# Mutating an antibody Fv against a bleomycin resistance protein

The target was the bleomycin resistance protein from an unclassified Variovorax.

Target sequence: MTTPALNLLVLRVASMEASAGFYTALGLRFVQERHGQGPEHLSVMTGGVLLEIYPAGDGPTTHPVRLGFRVSSIDSVIDAVLRAGGTLLTKPAPSPWGTRAVLVDPDGHKVELLEAS

Starting Fv, numbered sequentially along each chain: VH: EVQLQESGPSLVKPSQTLSLTCSVTGDSITNEIWSWIRKFPGNKLEYMGYISDNGVTVYHPSLKSRISITRDTSKNQYYLQLNSVTTEDTATYYCARNILDYWGQGTSVTVSS VL: DIVLTQSPATLSVTPGDSVSLSCRASQSKKILIHWYQQKSHESPRLLIKYDDQRVSGIPSRFSGSGSGTDFTLSINSVETEDFGMYFCQQIGAPSDTFGGGTKLEIK

Backbone model:
């Protein structure tokens, strides 16, 4: 018996355009998809996990969820996100796992960045 | 060590297209954000735009109608095209990496008849 | 649009003096500032990132401070190699802006 592997994560967002801007600036390359009669959404495979972004419509967003990404250049990601109108919550600082920073996406999802030293 | 080098014409006539190349060594252009900046006579700097590691471009709003930034990952180069230039586009053009921590030497471009 | 106003435009000092260079934003919304030095005939050099974080290899006599709309670059005991132009840059809006620069020159 193998340990279950996380294979899918779905974010529900208030504005597809705003979220696409943020996560593209983060460095993700989305594919726009539509499954049957469902809503158009964005998808990307990252780190073995399929990340999807769906419109929340009148329902709640997933904003309490925190994401973490390992990145090769924390400064480059922060610069790209800030230029796209994103927010830096926690400036880069040392941690036991490397340099760490926290961004906030348009819906309030905290997005942690980690650059290994 | 990361090095950037601008190349292209030093003189361009009004209404023509300015085309510049940035050659990068010591890093892959697929890893970072790569920018173009220019410095006008009088020491005024203007951030022109960038191309990201995944090929997304963002441009200064005042230039958006006539600027294009592209890349060739096989040559590890990225490019600036600025259409319909005027004498007001006379400047030193720099390519730079990331949060502008590495800059090229700059190339002087004069727009004149 | 955010305009960055750097003051003074020119600052004449003797080596050994300590100085402060100002960068002020036109709007009160939260912004982040990077600081650059450009010596004659050289490309700009990043000194301070994210308001107050000195870049690796930059001498400790350089420091950044401030928040909101008012930011300062301080140089303790200016050395002859420090003369040149200093620029601030704002990140966190749809387009970047640079300040007009402060020229640090020998008295």
């Amino acid at each position: 018996m193998t340990t279950p592997a996380l294979n899918l994560l779905v974010l529900r967002v208030a504005s597809m355009e705003a979220s696409a801007g943020f996560y593209t600036a983060l460095g993700l390359r989305f594919v726009q998809e539509r499954h049957g009669q469902g809503p158009e959404h964005l998808s990307v495979m990252t780190g073995g996990v399929l990340l999807e972004i769906y419109p929340a419509g009148d329902g709640p967003t997933t904003h309490p969820v925190r994401l973490g990404f390992r990145v090769s250049s924390i400064d480059s990601v922060i610069d790209a996100v800030l230029r796209a109108g994103g927010t830096l919550l926690t400036k880069p600082a040392p941690s036991p796992w490397g340099t760490r920073a926290v961004l906030v996406d348009p819906d309030g999802h905290k997005v942690e960045l980690l650059e290994a030293s | 060590e990361v090095q950037l080098q601008e190349s292209g014409p030093s003189l361009v006539k009004p209404s023509q297209t300015l085309s510049l190349t940035c050659s990068v060594t010591g890093d892959s252009i697929t890893n970072e954000i790569w920018s173009w900046i220019r410095k006008f006579p009088g020491n005024k700097l203007e951030y022109m735009g960038y191309i990201s590691d995944n090929g997304v471009t963002v441009y200064h709003p005042s230039l958006k109608s006539r600027i294009s930034i592209t890349r060739d990952t096989s040559k590890n180069q990225y490019y600036l095209q600025l259409n319909s230039v005027t004498t007001e586009d006379t400047a030193t053009y720099y390519c730079a990496r990331n949060i502008l921590d590495y800059w090229g030497q700059g190339t002087s471009v004069t727009v004149s008849s | 649009d955010i305009v960055l106003t750097q003051s003074p435009a020119t600052l004449s000092v003797t080596p050994g003096d300590s100085v402060s260079l100002s960068c002020r934003a036109s709007q009160s919304k939260k912004i982040l500032i990077h600081w650059y030095q450009q010596k004659s005939h050289e490309s700009p050099r990043l000194l301070i990132k994210y308001d107050d974080q000195r870049v690796s290899g930059i001498p400790s006599r350089f420091s950044g401070s401030g928040s909101g709309t008012d930011f300062t670059l301080s140089i303790n005991s200016v050395e002859t190699e420090d003369f040149g132009m200093y620029f601030c840059q704002q990140i966190g809006a749809p387009s970047d802006t640079f300040g007009g620069g402060t020229k640090l020159e020998i008295k």

All structures and outcomes below were computed from a structural model, so they are plausible predictions that no experiment has checked.

## Trial 1: VH E32Q/D53F

VH Glu32 in CDR-H1 hydrogen-bonded to target Ser73 and Ser76, while VH Asp53 in CDR-H2 had no consistent contact. Predicted affinity following E32Q/D53F turned out higher, and both mutations were kept.

VH Phe53 rested against target Gly27, Ser76 and Val77, whereas VH Gln32 only grazed the two serines. Contacts around target Arg83 also rearranged. An aromatic ring covering unused surface may explain the gain, but neither mutation was tested alone.

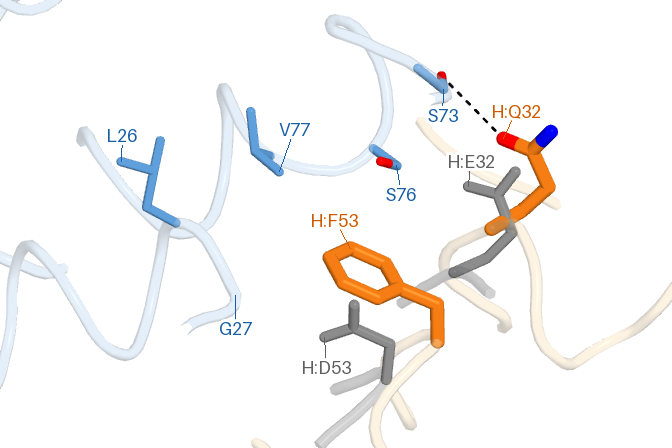
VH E32Q/D53F, with old side chains in gray, new ones in orange, and target Leu26, Gly27, Ser73, Ser76 and Val77 in blue. Only one of the repeated predictions is pictured each time, with dashes for its possible hydrogen bonds; only those that persist from model to model count as bonds in the text.

## Trial 2: VH I33L

VH Ile33 in CDR-H1 lay against Ser76 on a target helix. Swapped into the best design so far, I33L boosted predicted binding and was carried forward.

Leucine touched the same serine. Its different branching may have fitted better, but the contacts did not explain the improvement.

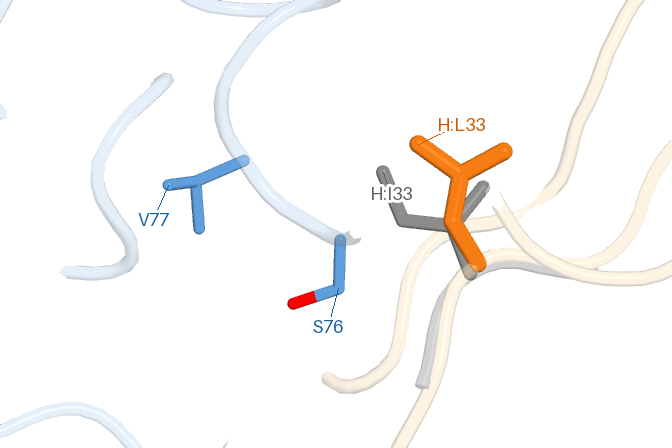
VH I33L beside target Ser76 and Val77.

## Trial 3: VL Q53E

VL Gln53 in CDR-L2 hydrogen-bonded to the backbone of target Pro92. Modelled against the target, variant Q53E showed essentially no change in affinity, so glutamine stayed.

Glutamate, which cannot donate that bond, touched target Pro94 instead. Other VL contacts appeared with target Ile78, Leu89 and Lys91, perhaps offsetting the loss.

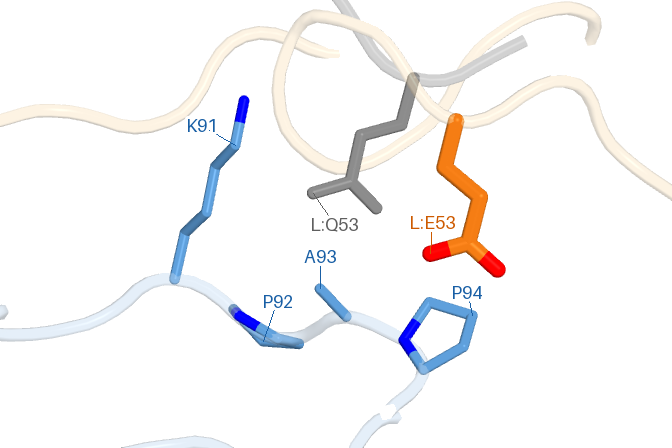
VL Q53E near target Lys91, Pro92, Ala93 and Pro94.

## Trial 4: VH N31Y

VH Asn31 in CDR-H1 only brushed target Ser72. As for N31Y, the variant was predicted to bind much like the best design so far and was set aside.

Tyrosine made the same marginal contact, suggesting that the extra bulk found nothing useful to cover.

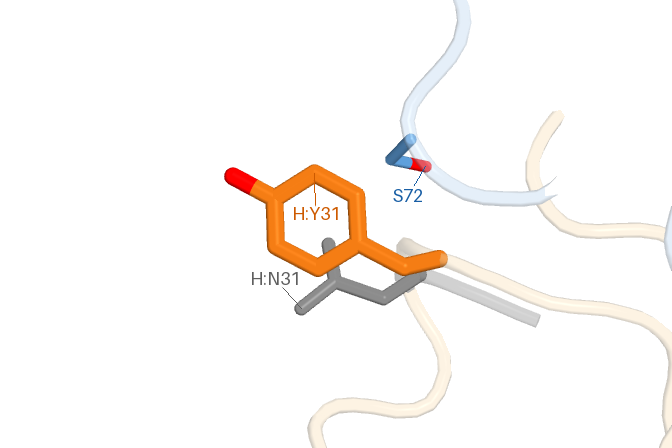
VH N31Y next to target Ser72.

## Trial 5: VH N98Y

VH Asn98 in CDR-H3 sat against Asp75 and Ser76 on the target helix. With N98Y swapped in, the Fv ended up a far weaker binder in the prediction, and the mutation was dropped.

The model could not place this variant reliably, leaving no new contacts to interpret. Most likely, the ring was too large for a position so close to the helix.

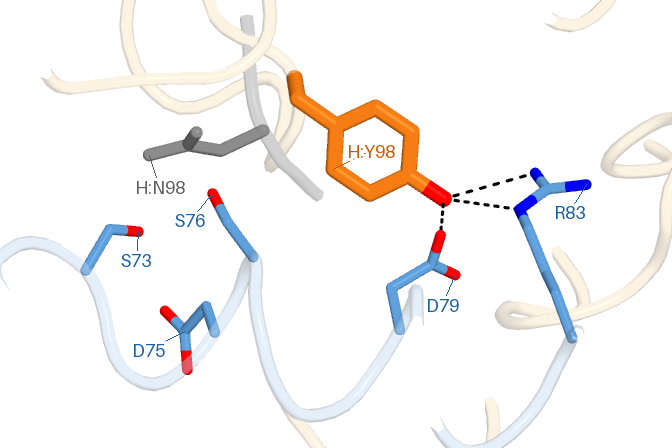
VH N98Y with target Ser73, Asp75, Ser76, Asp79 and Arg83.

## Trial 6: VL S95P

VL Ser95 in CDR-L3 made glancing contact with target Arg83. Computed affinity after S95P came out about the same, and serine was retained.

Proline had no lasting target contact. Target Arg83 traded VH Val58 for VH Tyr47, and VH Leu33 moved from target Ser76 to Ala80. These exchanges probably cancelled out.

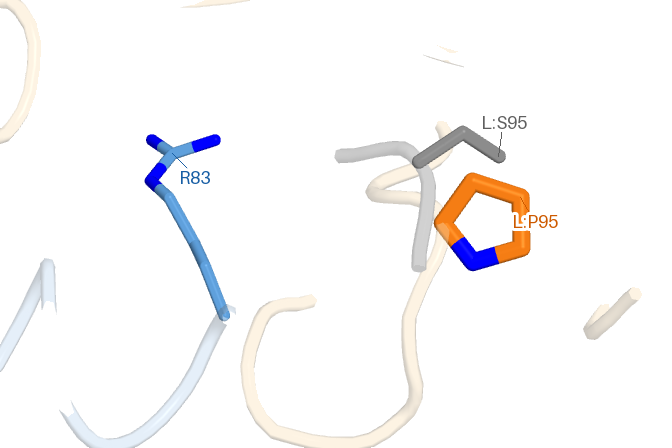
VL S95P near target Arg83.

## Trial 7: VH Q32H

VH Gln32 in CDR-H1 lightly touched target Ser73 and Ser76. Introduced into the best design so far, Q32H did not appreciably alter predicted binding and was not kept.

Histidine settled against target Ser76, but backbone hydrogen bonds from VL Tyr50 to target Lys91 and from VL Pro94 to target Arg83 disappeared. The local gain may have been balanced by these losses.

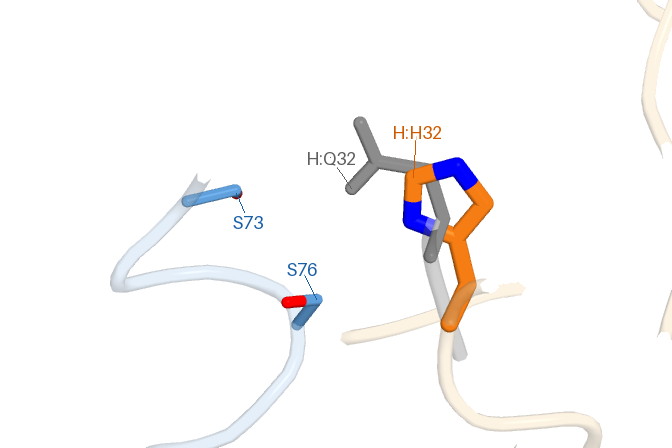
VH Q32H beside target Ser73 and Ser76.

## Trial 8: VH I99K/VL D96W

VH Ile99 in CDR-H3 contacted target Asp75. VL Asp96 in CDR-L3 formed a salt bridge with target Arg83 while lying near the like-charged target Asp79. Variant I99K/D96W showed a loss in modelled affinity, and both mutations were discarded.

The Fv shifted, with VH Lys99 against target Ser76 and VL Trp96 against target Arg83. The salt bridge was gone, as were CDR-H2 contacts with target Val77 and Arg29. Losing the charge pair and displacing the Fv plausibly outweighed any relief of repulsion, though neither mutation could be blamed individually.

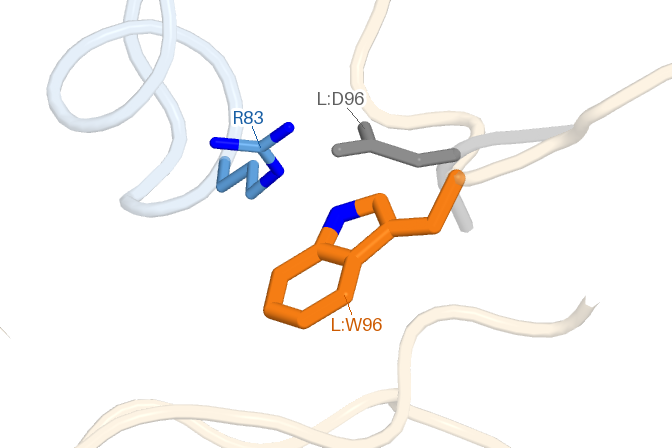
VL D96W near target Arg83, with the previous binder superimposed on the new pose.

## Trial 9: VL A93G

VL Ala93 in CDR-L3 scarcely reached target Arg83. With A93G, the Fv was expected to bind about as tightly as the best design so far, so alanine stayed.

Glycine was equally peripheral. Target Arg83 lost its contacts with VH Val58 and the VL Pro94 backbone, which suggested that they contributed little.

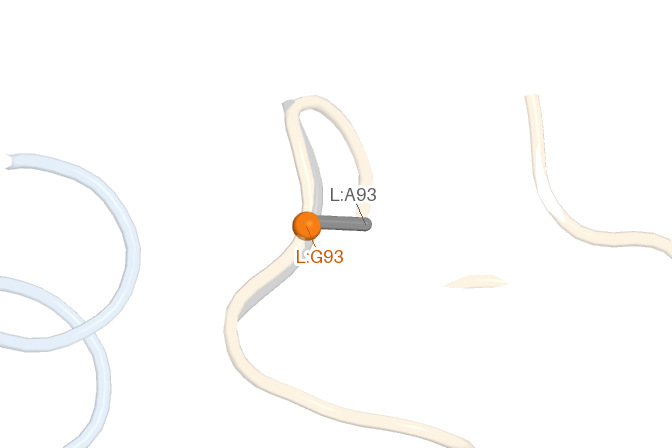
VL A93G, with no target residue near enough to be drawn.

## Trial 10: VL L32V

VL Leu32 in CDR-L1 leaned on Leu88 in a target strand. Once L32V was in, the Fv ended up a stronger predicted binder and became the best design so far.

Valine touched both target Leu82 and Leu88. VH Leu33, Tyr47 and Ile99 gained contacts with target Ala80, Arg83 and Asp79, respectively, although two other contacts with that arginine were lost. VL Asp96 also no longer sat close to target Asp79. The shorter hydrophobic side chain may have let both chains seat better along the helix.

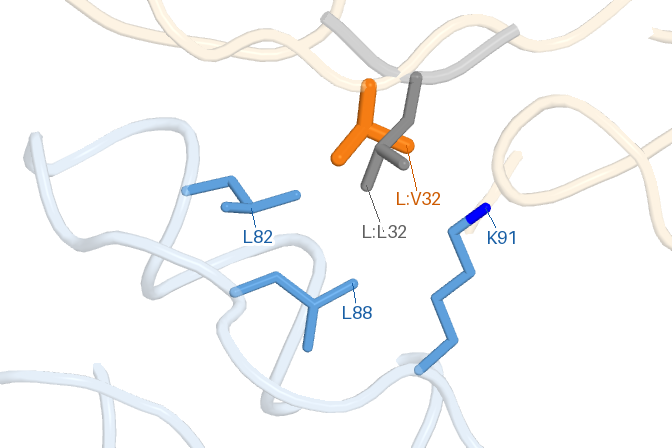
VL L32V with target Leu82, Leu88 and Lys91.

## Trial 11: VL K30N

VL Lys30 in CDR-L1 hydrogen-bonded to the backbone of target Leu88. Variant K30N gave no real change in computed affinity and was left out.

Asparagine lay against target Thr87 and hydrogen-bonded to it, apparently replacing one polar contact with another of similar value.

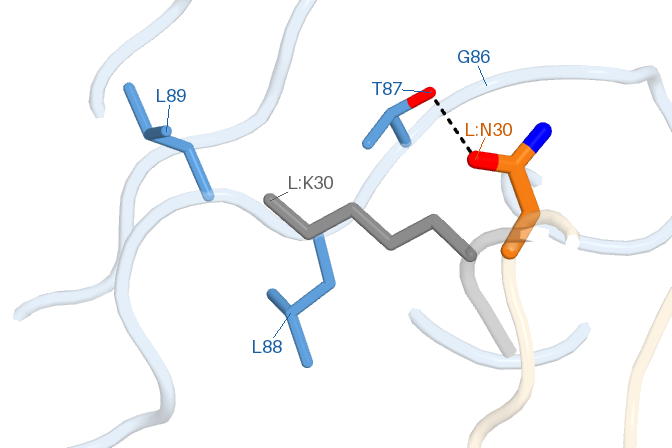
VL K30N alongside target Gly86, Thr87, Leu88 and Leu89.

## Trial 12: VH N98S

VH Asn98 in CDR-H3 still rested on target Asp75 and Ser76. As for N98S, this Fv was predicted to bind more tightly, and the mutation was kept.

Serine hydrogen-bonded to both the backbone and the side chain of target Ser76. VH Asn31 gained a backbone hydrogen bond to target Ser72 and VH Phe53 reached target Leu26, while VL Asp51 lost some contact with target Lys91. Together with N98Y, this suggested a tight space suited to a small polar residue.

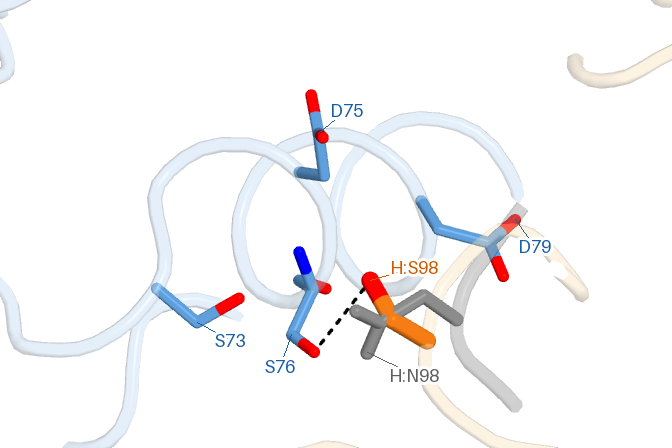
VH N98S with target Ser73, Asp75, Ser76 and Asp79.

## Trial 13: VH G55T

VH Gly55 in CDR-H2 just skimmed target Arg29. Placed in the best design so far, G55T left modelled binding about level and was not adopted.

Threonine hydrogen-bonded to that arginine. Such bonds compete with water when exposed, which may be why this one brought no clear benefit.

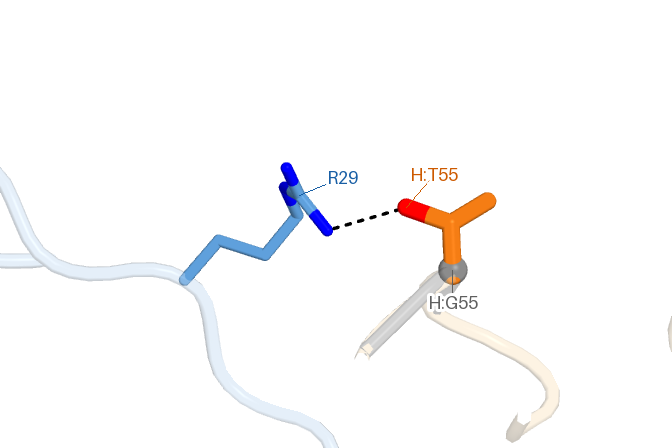
VH G55T beside target Arg29.

## Trial 14: VL Y50G

VL Tyr50 in CDR-L2 touched target Asp75, Ile78, Leu88, Lys91 and Pro92. It hydrogen-bonded to the aspartate and, through its backbone, to the lysine. Swapping in Y50G made the Fv a far weaker predicted binder, so tyrosine stayed.

Glycine kept only the backbone bond. VH also lost two hydrogen bonds to target Ser76 and its contact with target Leu26, although VL His34 gained a bond to target Asp79. The ring probably served as an anchor, covering a largely hydrophobic patch while its hydroxyl paired with the aspartate.

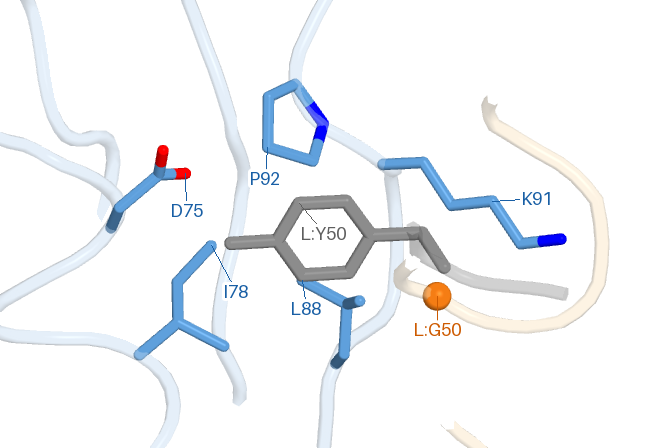
VL Y50G with target Asp75, Ile78, Leu88, Lys91 and Pro92.

## Trial 15: VL I91V

VL Ile91 in CDR-L3 lay across target Asp79, Leu82 and Arg83. Predicted affinity following I91V was practically unchanged, and isoleucine remained.

Valine preserved all three contacts, though VH Phe53 lost touch with target Leu26. The extra carbon of isoleucine seemed dispensable.

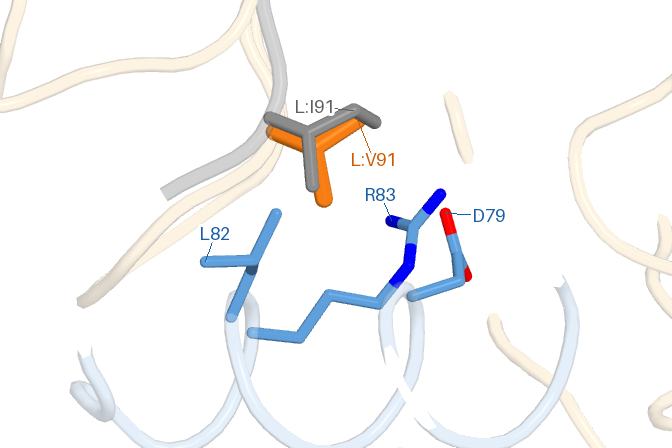
VL I91V against target Asp79, Leu82 and Arg83.

## Trial 16: VH G55E

VH Gly55 in CDR-H2 still had only faint contact with target Arg29. Added to the best design so far, G55E made no clear difference to computed binding and was not retained.

Glutamate bonded to the arginine through its backbone, without forming a salt bridge, and neighbouring VH residues lost packing against target Leu26 and Gly27. As with threonine, the position appeared to tolerate a side chain without profiting from it.

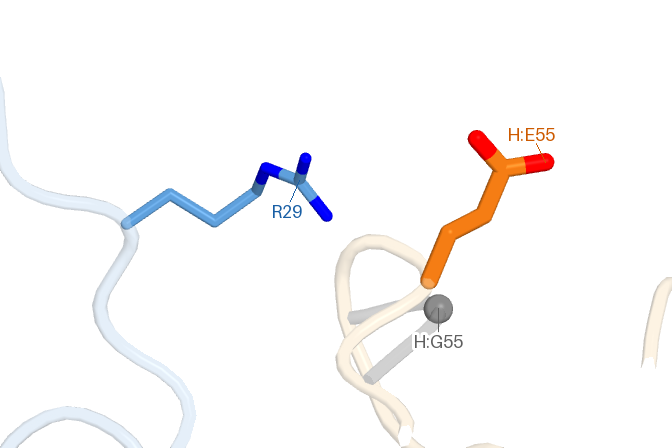
VH G55E beside target Arg29.

## The final design and what the target wants

The best design overall carried VH E32Q/I33L/D53F/N98S and VL L32V. It was predicted to bind far better than the starting Fv, with a confidently modelled interface.

Final sequence: VH: EVQLQESGPSLVKPSQTLSLTCSVTGDSITNQLWSWIRKFPGNKLEYMGYISFNGVTVYHPSLKSRISITRDTSKNQYYLQLNSVTTEDTATYYCARSILDYWGQGTSVTVSS VL: DIVLTQSPATLSVTPGDSVSLSCRASQSKKIVIHWYQQKSHESPRLLIKYDDQRVSGIPSRFSGSGSGTDFTLSINSVETEDFGMYFCQQIGAPSDTFGGGTKLEIK

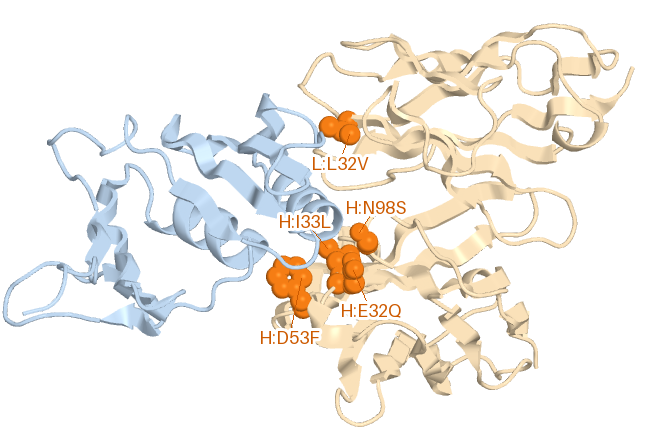
The whole final complex, with the target in pale blue, the binder in pale orange, and side chains that differ from the start as orange spheres.

The predictions favored a close fit along the target helix from Asp75 to Arg83. The clearest preferences were for a small hydrogen-bonding residue at VH 98, facing target Ser76, and for keeping the aromatic VL Tyr50 over target Ile78, Leu88 and Pro92. Hydrophobic shape also mattered, with leucine preferred at VH 33 and valine at VL 32. VH Phe53 extended the interface toward target Leu26 and Gly27, though its benefit was seen only together with VH Gln32.

Around this core, the final model retained salt bridges from VL Lys49 to target Asp75 and from VL Asp51 and Asp52 to target Lys91, none of them tested by mutation. The mutations tried at VH 31 and 55 and at VL 30, 53, 91, 93 and 95 made little predicted difference. The changes to avoid, according to the predictions, were a bulky ring at VH 98, removal of the VL Tyr50 side chain, and the VH I99K/VL D96W combination.